# Mutating a minibinder against a *Saezia sanguinis* isomerase

A surface made largely of loops and rich in charged and polar side chains is awkward to bind, because polar groups that lose their water need new partners. The site studied here, on 5-carboxymethyl-2-hydroxymuconate Delta-isomerase from *Saezia sanguinis*, is such a surface. A 66-residue minibinder meets it with two helices.

Target sequence: MPQVIVEYSNNLVSHKAFEPAKLVKAINQVLLESKVFQENDIKTLAHGNDVFAVGGPHANDKAEQAFIFCKVYILAGRSAEIKQQLKQATMQVLREQVKPVAGLEIQASADINDMERNLFMKETF

Starting binder sequence: SEPPVTREDFDRLNAEFDREMDEAEARGAPESEEEAIVKRFDARLFALFRRANEQERRRREEEERN

Here is the predicted structure of the unmutated complex.
């Protein structure tokens, strides 16, 4: 297990700020390089959102607002140091993949989420 | 000389860690026991990282000499 959910505002793709297919592969690659996961356990998906809001009623006055965030779910029990490394590696993927666009303010974030081991189950059919 | 560190070495270590953590949680082990497991496996994991990094450094130095 890790399971990764990426949520982004669709105006990122409309402005060609990143390619979702490249991003999900890049996330899997850095999680593989962490050496704490088996290759076949790593799964990343990305959701584009048409309906979203960033900030209040004047948020778009100076620039169009956009977001992308990654929620990385892992089994509980990794040390703080390992989780910090995973967070930093995931954020670095966002920095490398998401291109600045004139007139667009992009907020990017990543977090590491523990899952209870006794409530997780996986099978391969 | 020491054998090369491989992906399988990490996979084996991580599988062992997961089994010990799953077993400890299943029996309701105290947090102090879980913390001890984490510390022990962290030490082993970072020792593997150091070995792998040193082996990669030596390999690059040998390539540069050729």
């Amino acid at each position: 297990m890790p399971q990764v959910i990426v949520e982004y505002s669709n105006n990122l793709v409309s402005h060609k700020a990143f390619e979702p297919a490249k991003l999900v592969k890049a996330i899997n690659q850095v999680l593989l390089e962490s050496k704490v996961f088996q290759e076949n356990d790593i799964k990343t998906l990305a959701h584009g959102n048409d309906v979203f809001a960033v900030g209040g009623p004047h948020a778009n006055d100076k620039a169009e607002q956009a977001f992308i965030f990654c929620k990385v779910y892992i089994l509980a029990g990794r040390s703080a140091e390992i989780k910090q490394q995973l967070k930093q590696a995931t954020m670095q993927v966002l920095r490398e993949q998401v291109k600045p666009v004139a007139g667009l303010e992009i907020q990017a974030s990543a977090d590491i989420n523990d899952m209870e081991r006794n409530l997780f189950m996986k099978e391969t059919f | 000389s020491e054998p090369p560190v491989t992906r399988e070495d990490f996979d084996r270590l991580n599988a062992e860690f997961d089994r010990e953590m799953d077993e400890a949680e299943a029996r309701g082990a105290p947090e102090s026991e879980e913390e001890a497991i984490v510390k022990r496996f962290d030490a082993r994991l970072f020792a593997l990282f150091r070995r792998a990094n040193e082996q990669e450094r030596r390999r690059r130095e040998e390539e540069e000499r050729n």

All structures and mutation effects below are inferred by computation rather than measured. Each design adds one mutation to the current lead, the best binder so far, beginning with the starting sequence.

## 1. E25W

Binder E25, in helix 1, rests against target R117. E25W is predicted to make the binder more potent than the starting sequence.

The tryptophan spreads over target A76, E116, R117 and N118, with a backbone hydrogen bond to N118. Its broad indole ring probably covers these loops better than glutamate can. This design becomes the current lead.

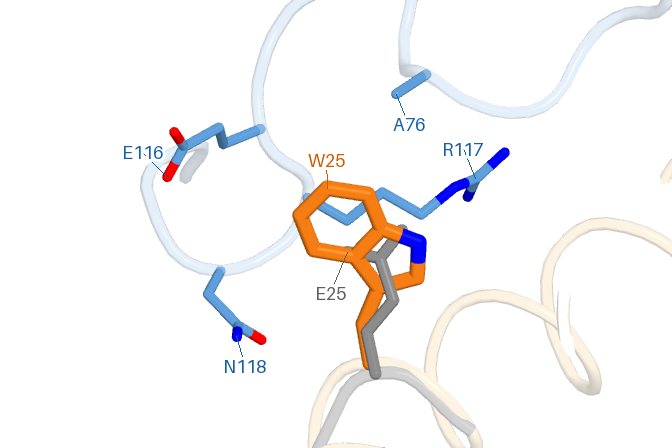
E25W beside target A76, E116, R117 and N118, with the old side chain gray, the new one orange and target residues blue. Each close-up shows one of several predicted models, with close polar atoms joined by dashes; a bond that most other predictions lack is treated as absent in the text.

## 2. F10N

In helix 1, binder F10 lies against target K35. Given F10N, the design is expected to fall far short of the current lead in binding.

No reliable bound arrangement emerges. A small amide is likely a poor substitute for a ring that can shelter the lysine's hydrocarbon stem. F10 stays.

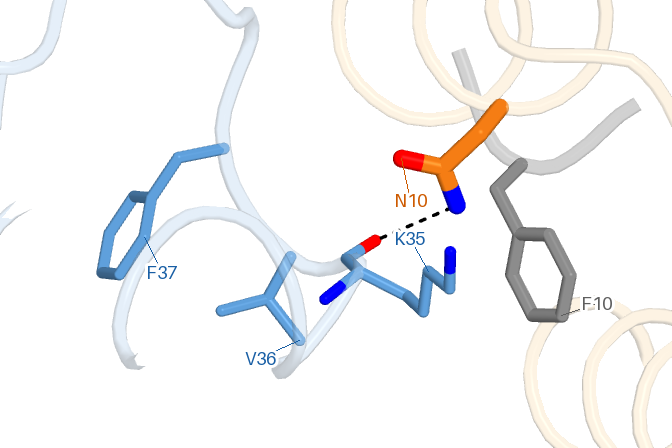
F10N with target K35, V36 and F37.

## 3. D18P

Binder D18 forms a salt bridge from helix 1 to target R117. The computed affinity of the D18P design comes out far behind that of the current lead.

The binder's placement becomes uncertain. Proline removes the charge and lacks the backbone NH that a helix needs, and either change could be responsible. D18 is kept.

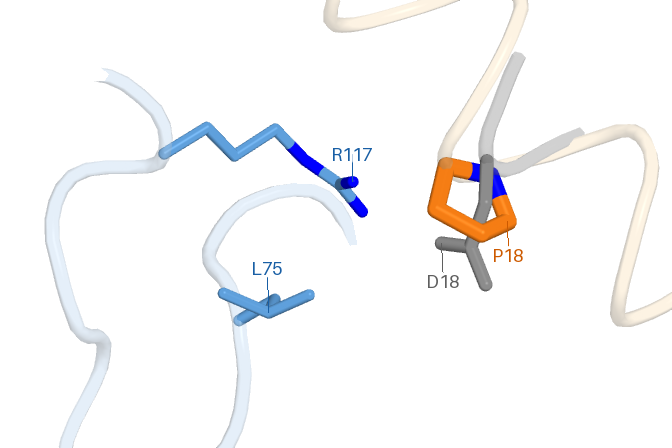
D18P laid onto the earlier design's pose, with target L75 and R117.

## 4. R7I

Binder R7, in helix 1, hydrogen-bonds to the backbone of target L32 and touches L32 and K35, close to the lysine's like charge. Compared with the current lead, the binder carrying R7I shows a predicted loss of affinity.

Isoleucine makes no lasting contact with the target. Arginine's reach and hydrogen bond appear to outweigh any repulsion, and R7 remains.

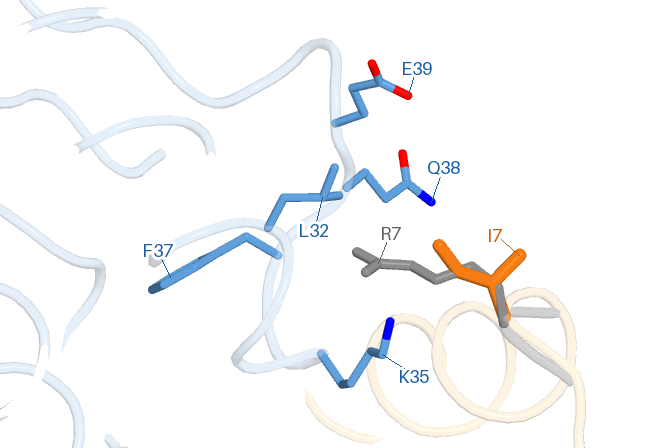
R7I near target L32, K35, F37, Q38 and E39.

## 5. W25F

Binder W25 spans target A76, E116, R117 and N118. With W25F in place, modelled binding is weaker than for the current lead.

Phenylalanine touches only target R117, as the original glutamate did. An aromatic ring alone seems insufficient without the indole's larger extent, so W25 is retained.

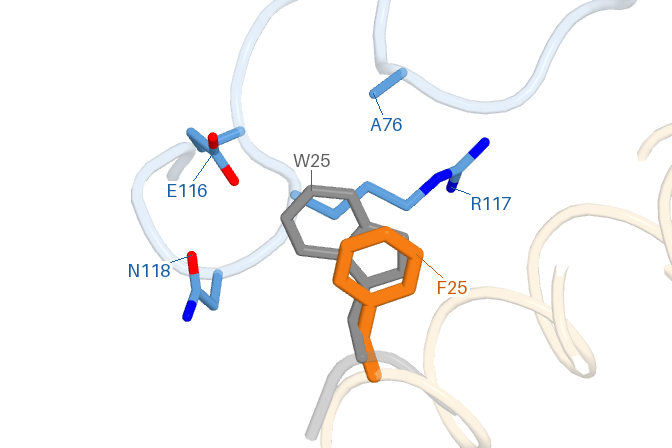
W25F with target A76, E116, R117 and N118.

## 6. D18E

The short acidic side chain of binder D18 pairs with target R117. The predicted effect of D18E on binding, judged against the current lead, is a reduction.

Glutamate bridges to both R78 and R117 of the target, so the contacts do not explain the loss. One possibility is that a longer, more flexible chain costs more to hold still. The lead keeps aspartate.

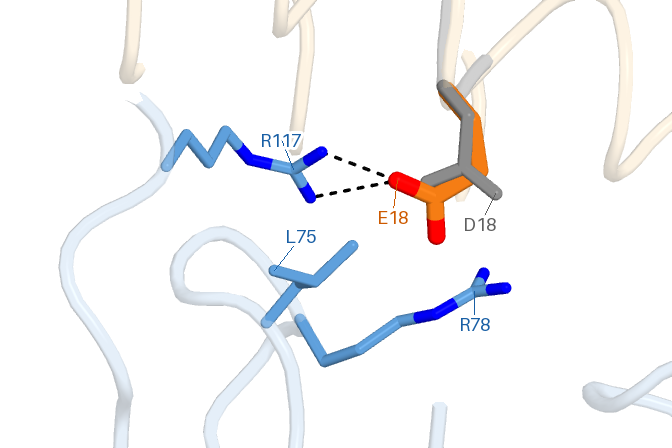
D18E beside target L75, R78 and R117.

## 7. V38A

Binder V38, in helix 2, sits against target G77 and S79 in the current lead. V38A is predicted to render the binder far more potent.

Alanine touches only target S79, and binder L45 loses its contact with target I82. Reduced contact does not itself explain the gain. Alanine may ease crowding against the loop, and it generally suits a helix better than beta-branched valine. The current lead now carries E25W and V38A.

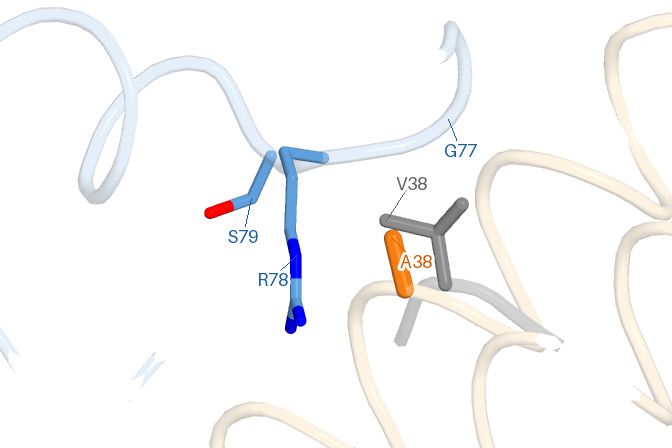
V38A with target G77, R78 and S79.

## 8. M21P

From helix 1, binder M21 contacts target G77 and R117. Given M21P, the design is expected to bind far more weakly than the current lead.

The complex has no dependable predicted geometry. Proline probably distorts the helix while also removing methionine's nonpolar packing. The mutation is dropped.

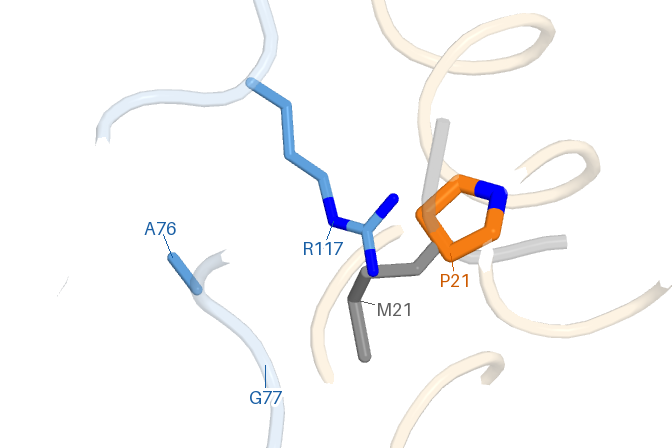
M21P near target A76, G77 and R117.

## 9. F49N

Binder F49, in helix 2, leans on target K35. The predicted affinity of the F49N design comes out ahead of the current lead's.

Asparagine only grazes K35, and binder W25 loses both its packing and its backbone hydrogen bond with target N118. These changes offer no clear reason for the gain, though a rigid ring may fit poorly here. F49N joins E25W and V38A in the current lead.

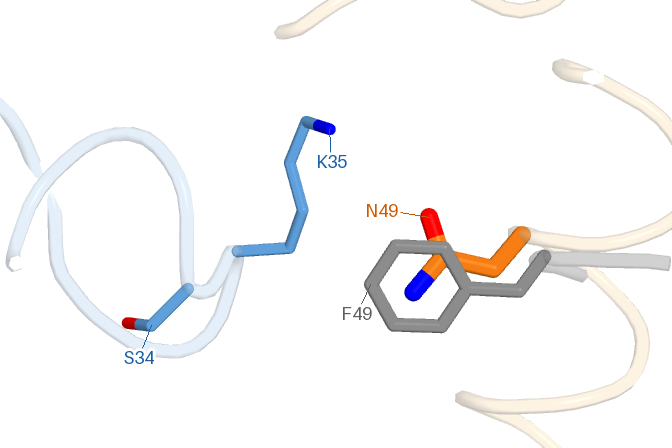
F49N beside target S34 and K35.

## 10. N49M

Binder N49 makes only glancing contact with target K35. In comparison to the current lead, the N49M binder shows essentially no change in computed affinity.

Methionine restores packing against K35, while binder R7 loses its own contact with that lysine. Since a polar and a flexible nonpolar residue fare alike, the earlier gain may owe more to removing phenylalanine than to adding an amide. N49 stays.

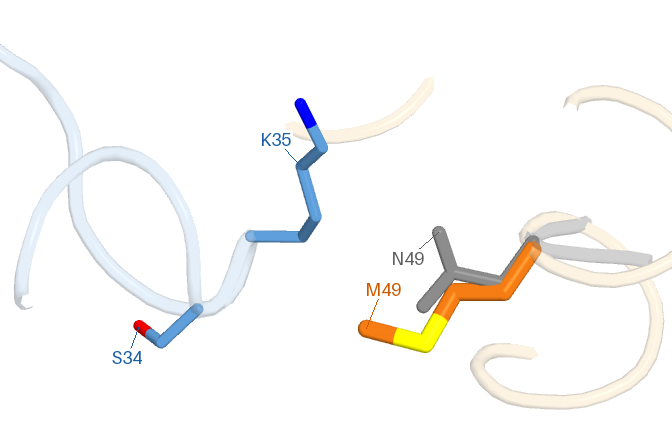
N49M beside target S34 and K35.

## 11. N14W

Binder N14, in helix 1, hydrogen-bonds to target R78 and the backbone of K35, and touches V36. With N14W in place, predicted binding is far weaker than for the current lead.

Tryptophan keeps a hydrogen bond to the K35 backbone and contacts target V36, R78 and I82. The hydrogen bond to R78 disappears, and binder F46 loses contact with I82. Bulk probably cannot replace a compact amide that links two target loops. N14 is kept.

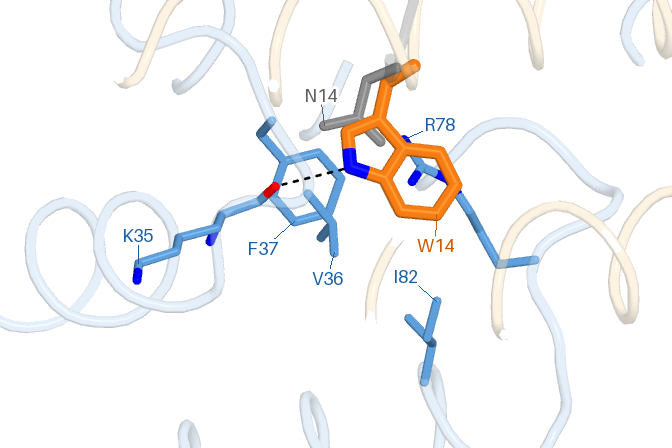
N14W among target K35, V36, F37, R78 and I82.

## 12. D42P

In helix 2, binder D42 hydrogen-bonds to target S79 and lies near the like charge of E81. Judged against the current lead, the computed effect of D42P is a large reduction in binding.

Proline contacts target I82 instead. Binder A38 leaves target S79, binder F46 trades target I82 for Q85, and binder W25 regains its interactions with target N118. The lost hydrogen bond and a strained helix plausibly outweigh any relief of repulsion. D42 remains.

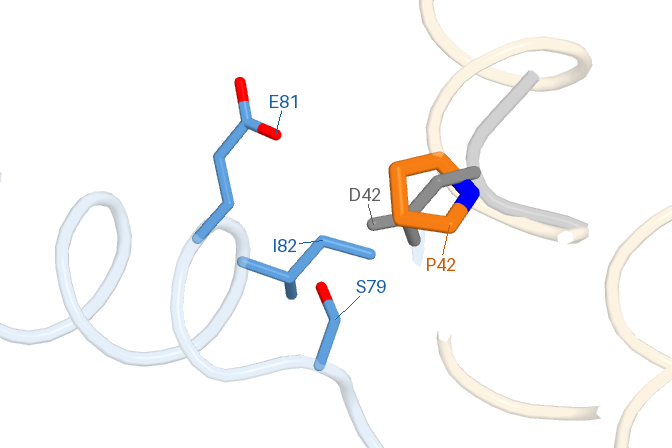
D42P with target S79, E81 and I82.

## 13. N14F

Binder N14 ties the target's K35 backbone to R78 while resting on V36. N14F is expected to leave the binder far less potent than the current lead.

The ring touches target V36, Q38 and R78 but makes neither hydrogen bond. Binder F41 gains contact with target V36, while binder D11, F17 and F46 lose target Q38, G77 and E81, respectively. As with tryptophan, a large ring seems to disturb a spot suited to a small polar group. The lead is unchanged.

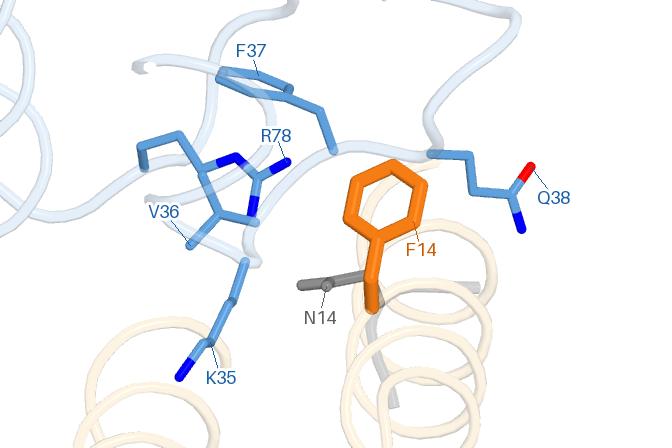
N14F among target K35, V36, F37, Q38 and R78.

## 14. F46I

Binder F46, in helix 2, lies against E81 and I82 on a target helix. Given F46I, the design is expected to roughly equal the current lead in binding.

Isoleucine holds no consistent target contact, which suggests that the phenylalanine's packing contributes little. The lead keeps F46.

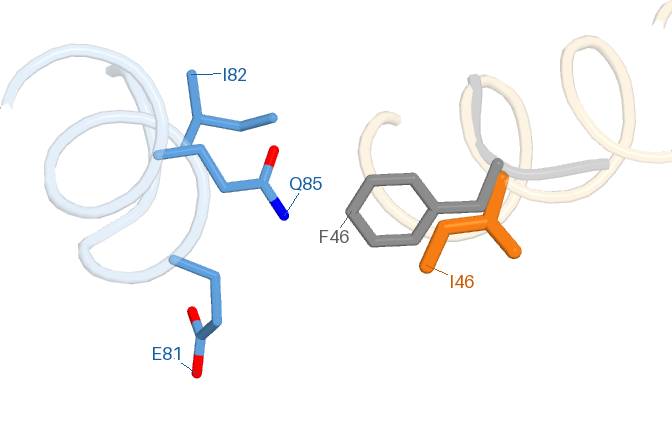
F46I near target E81, I82 and Q85.

## 15. F10W

The ring of binder F10 rests on target K35. The modelled affinity of the F10W design comes out about even with the current lead's.

Tryptophan also lies against K35, although binder R7 no longer does. Taken with F10N, this suggests that the position needs a sizeable nonpolar face, which either ring supplies. F10 is retained.

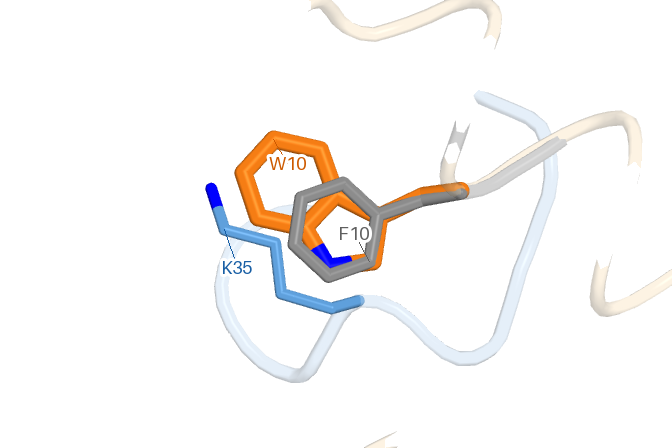
F10W with target K35.

## 16. F46Y

Binder F46 touches target E81 and I82, and F46Y adds a hydroxyl to its ring. Compared with the current lead, the design shows no appreciable change in predicted affinity.

Tyrosine, like isoleucine, has no persistent contact with the target, again implying that this packing is dispensable. The mutation is not carried forward.

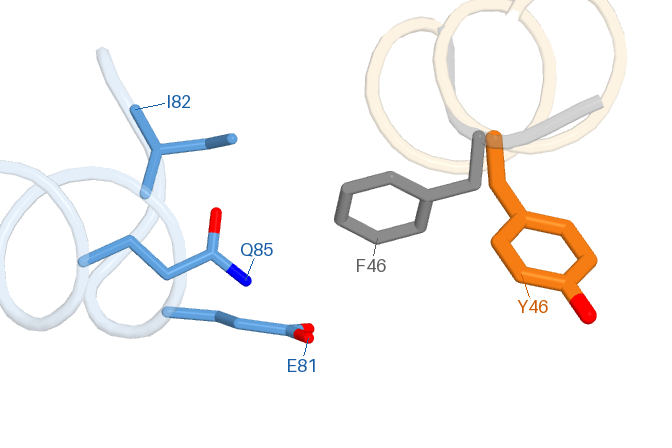
F46Y near target E81, I82 and Q85.

## The resulting binder

The best design is design 9, carrying E25W, V38A and F49N. Its interface is modelled with confidence, and it is predicted to bind far better than the starting sequence.

Final binder sequence: SEPPVTREDFDRLNAEFDREMDEAWARGAPESEEEAIAKRFDARLFALNRRANEQERRRREEEERN

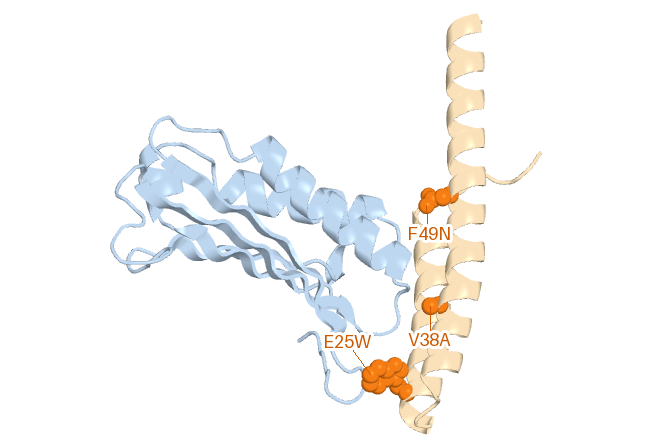
The whole final complex, with the target pale blue, the binder pale orange and side chains that differ from the start as orange spheres.

## What this target wants

The predictions favor an interface carried mainly by binder helix 1. Around target L32 to V36, they favor arginine at binder position 7 to reach the backbone, an aromatic ring at 10 against the lysine, and a compact asparagine at 14 that also bonds to target R78. Around target R117, they prefer aspartate to glutamate at binder position 18, and tryptophan to phenylalanine or glutamate at 25. Binder D11, F17, M21 and D22 also make contacts, but only M21 is mutated, and only to proline, so their side-chain preferences remain open.

On binder helix 2, the predictions favor a small alanine at 38 and retaining the hydrogen-bonding aspartate at 42, both facing target S79. Asparagine or methionine suits position 49, while 46 accepts phenylalanine, isoleucine or tyrosine about equally.

They disfavor proline at the helical binder positions 18, 21 and 42, large rings at 14, isoleucine at 7, asparagine at 10 and phenylalanine at 49. Added contacts alone are a poor guide here: predicted binding improves with a larger side chain at 25, but with smaller ones at 38 and 49.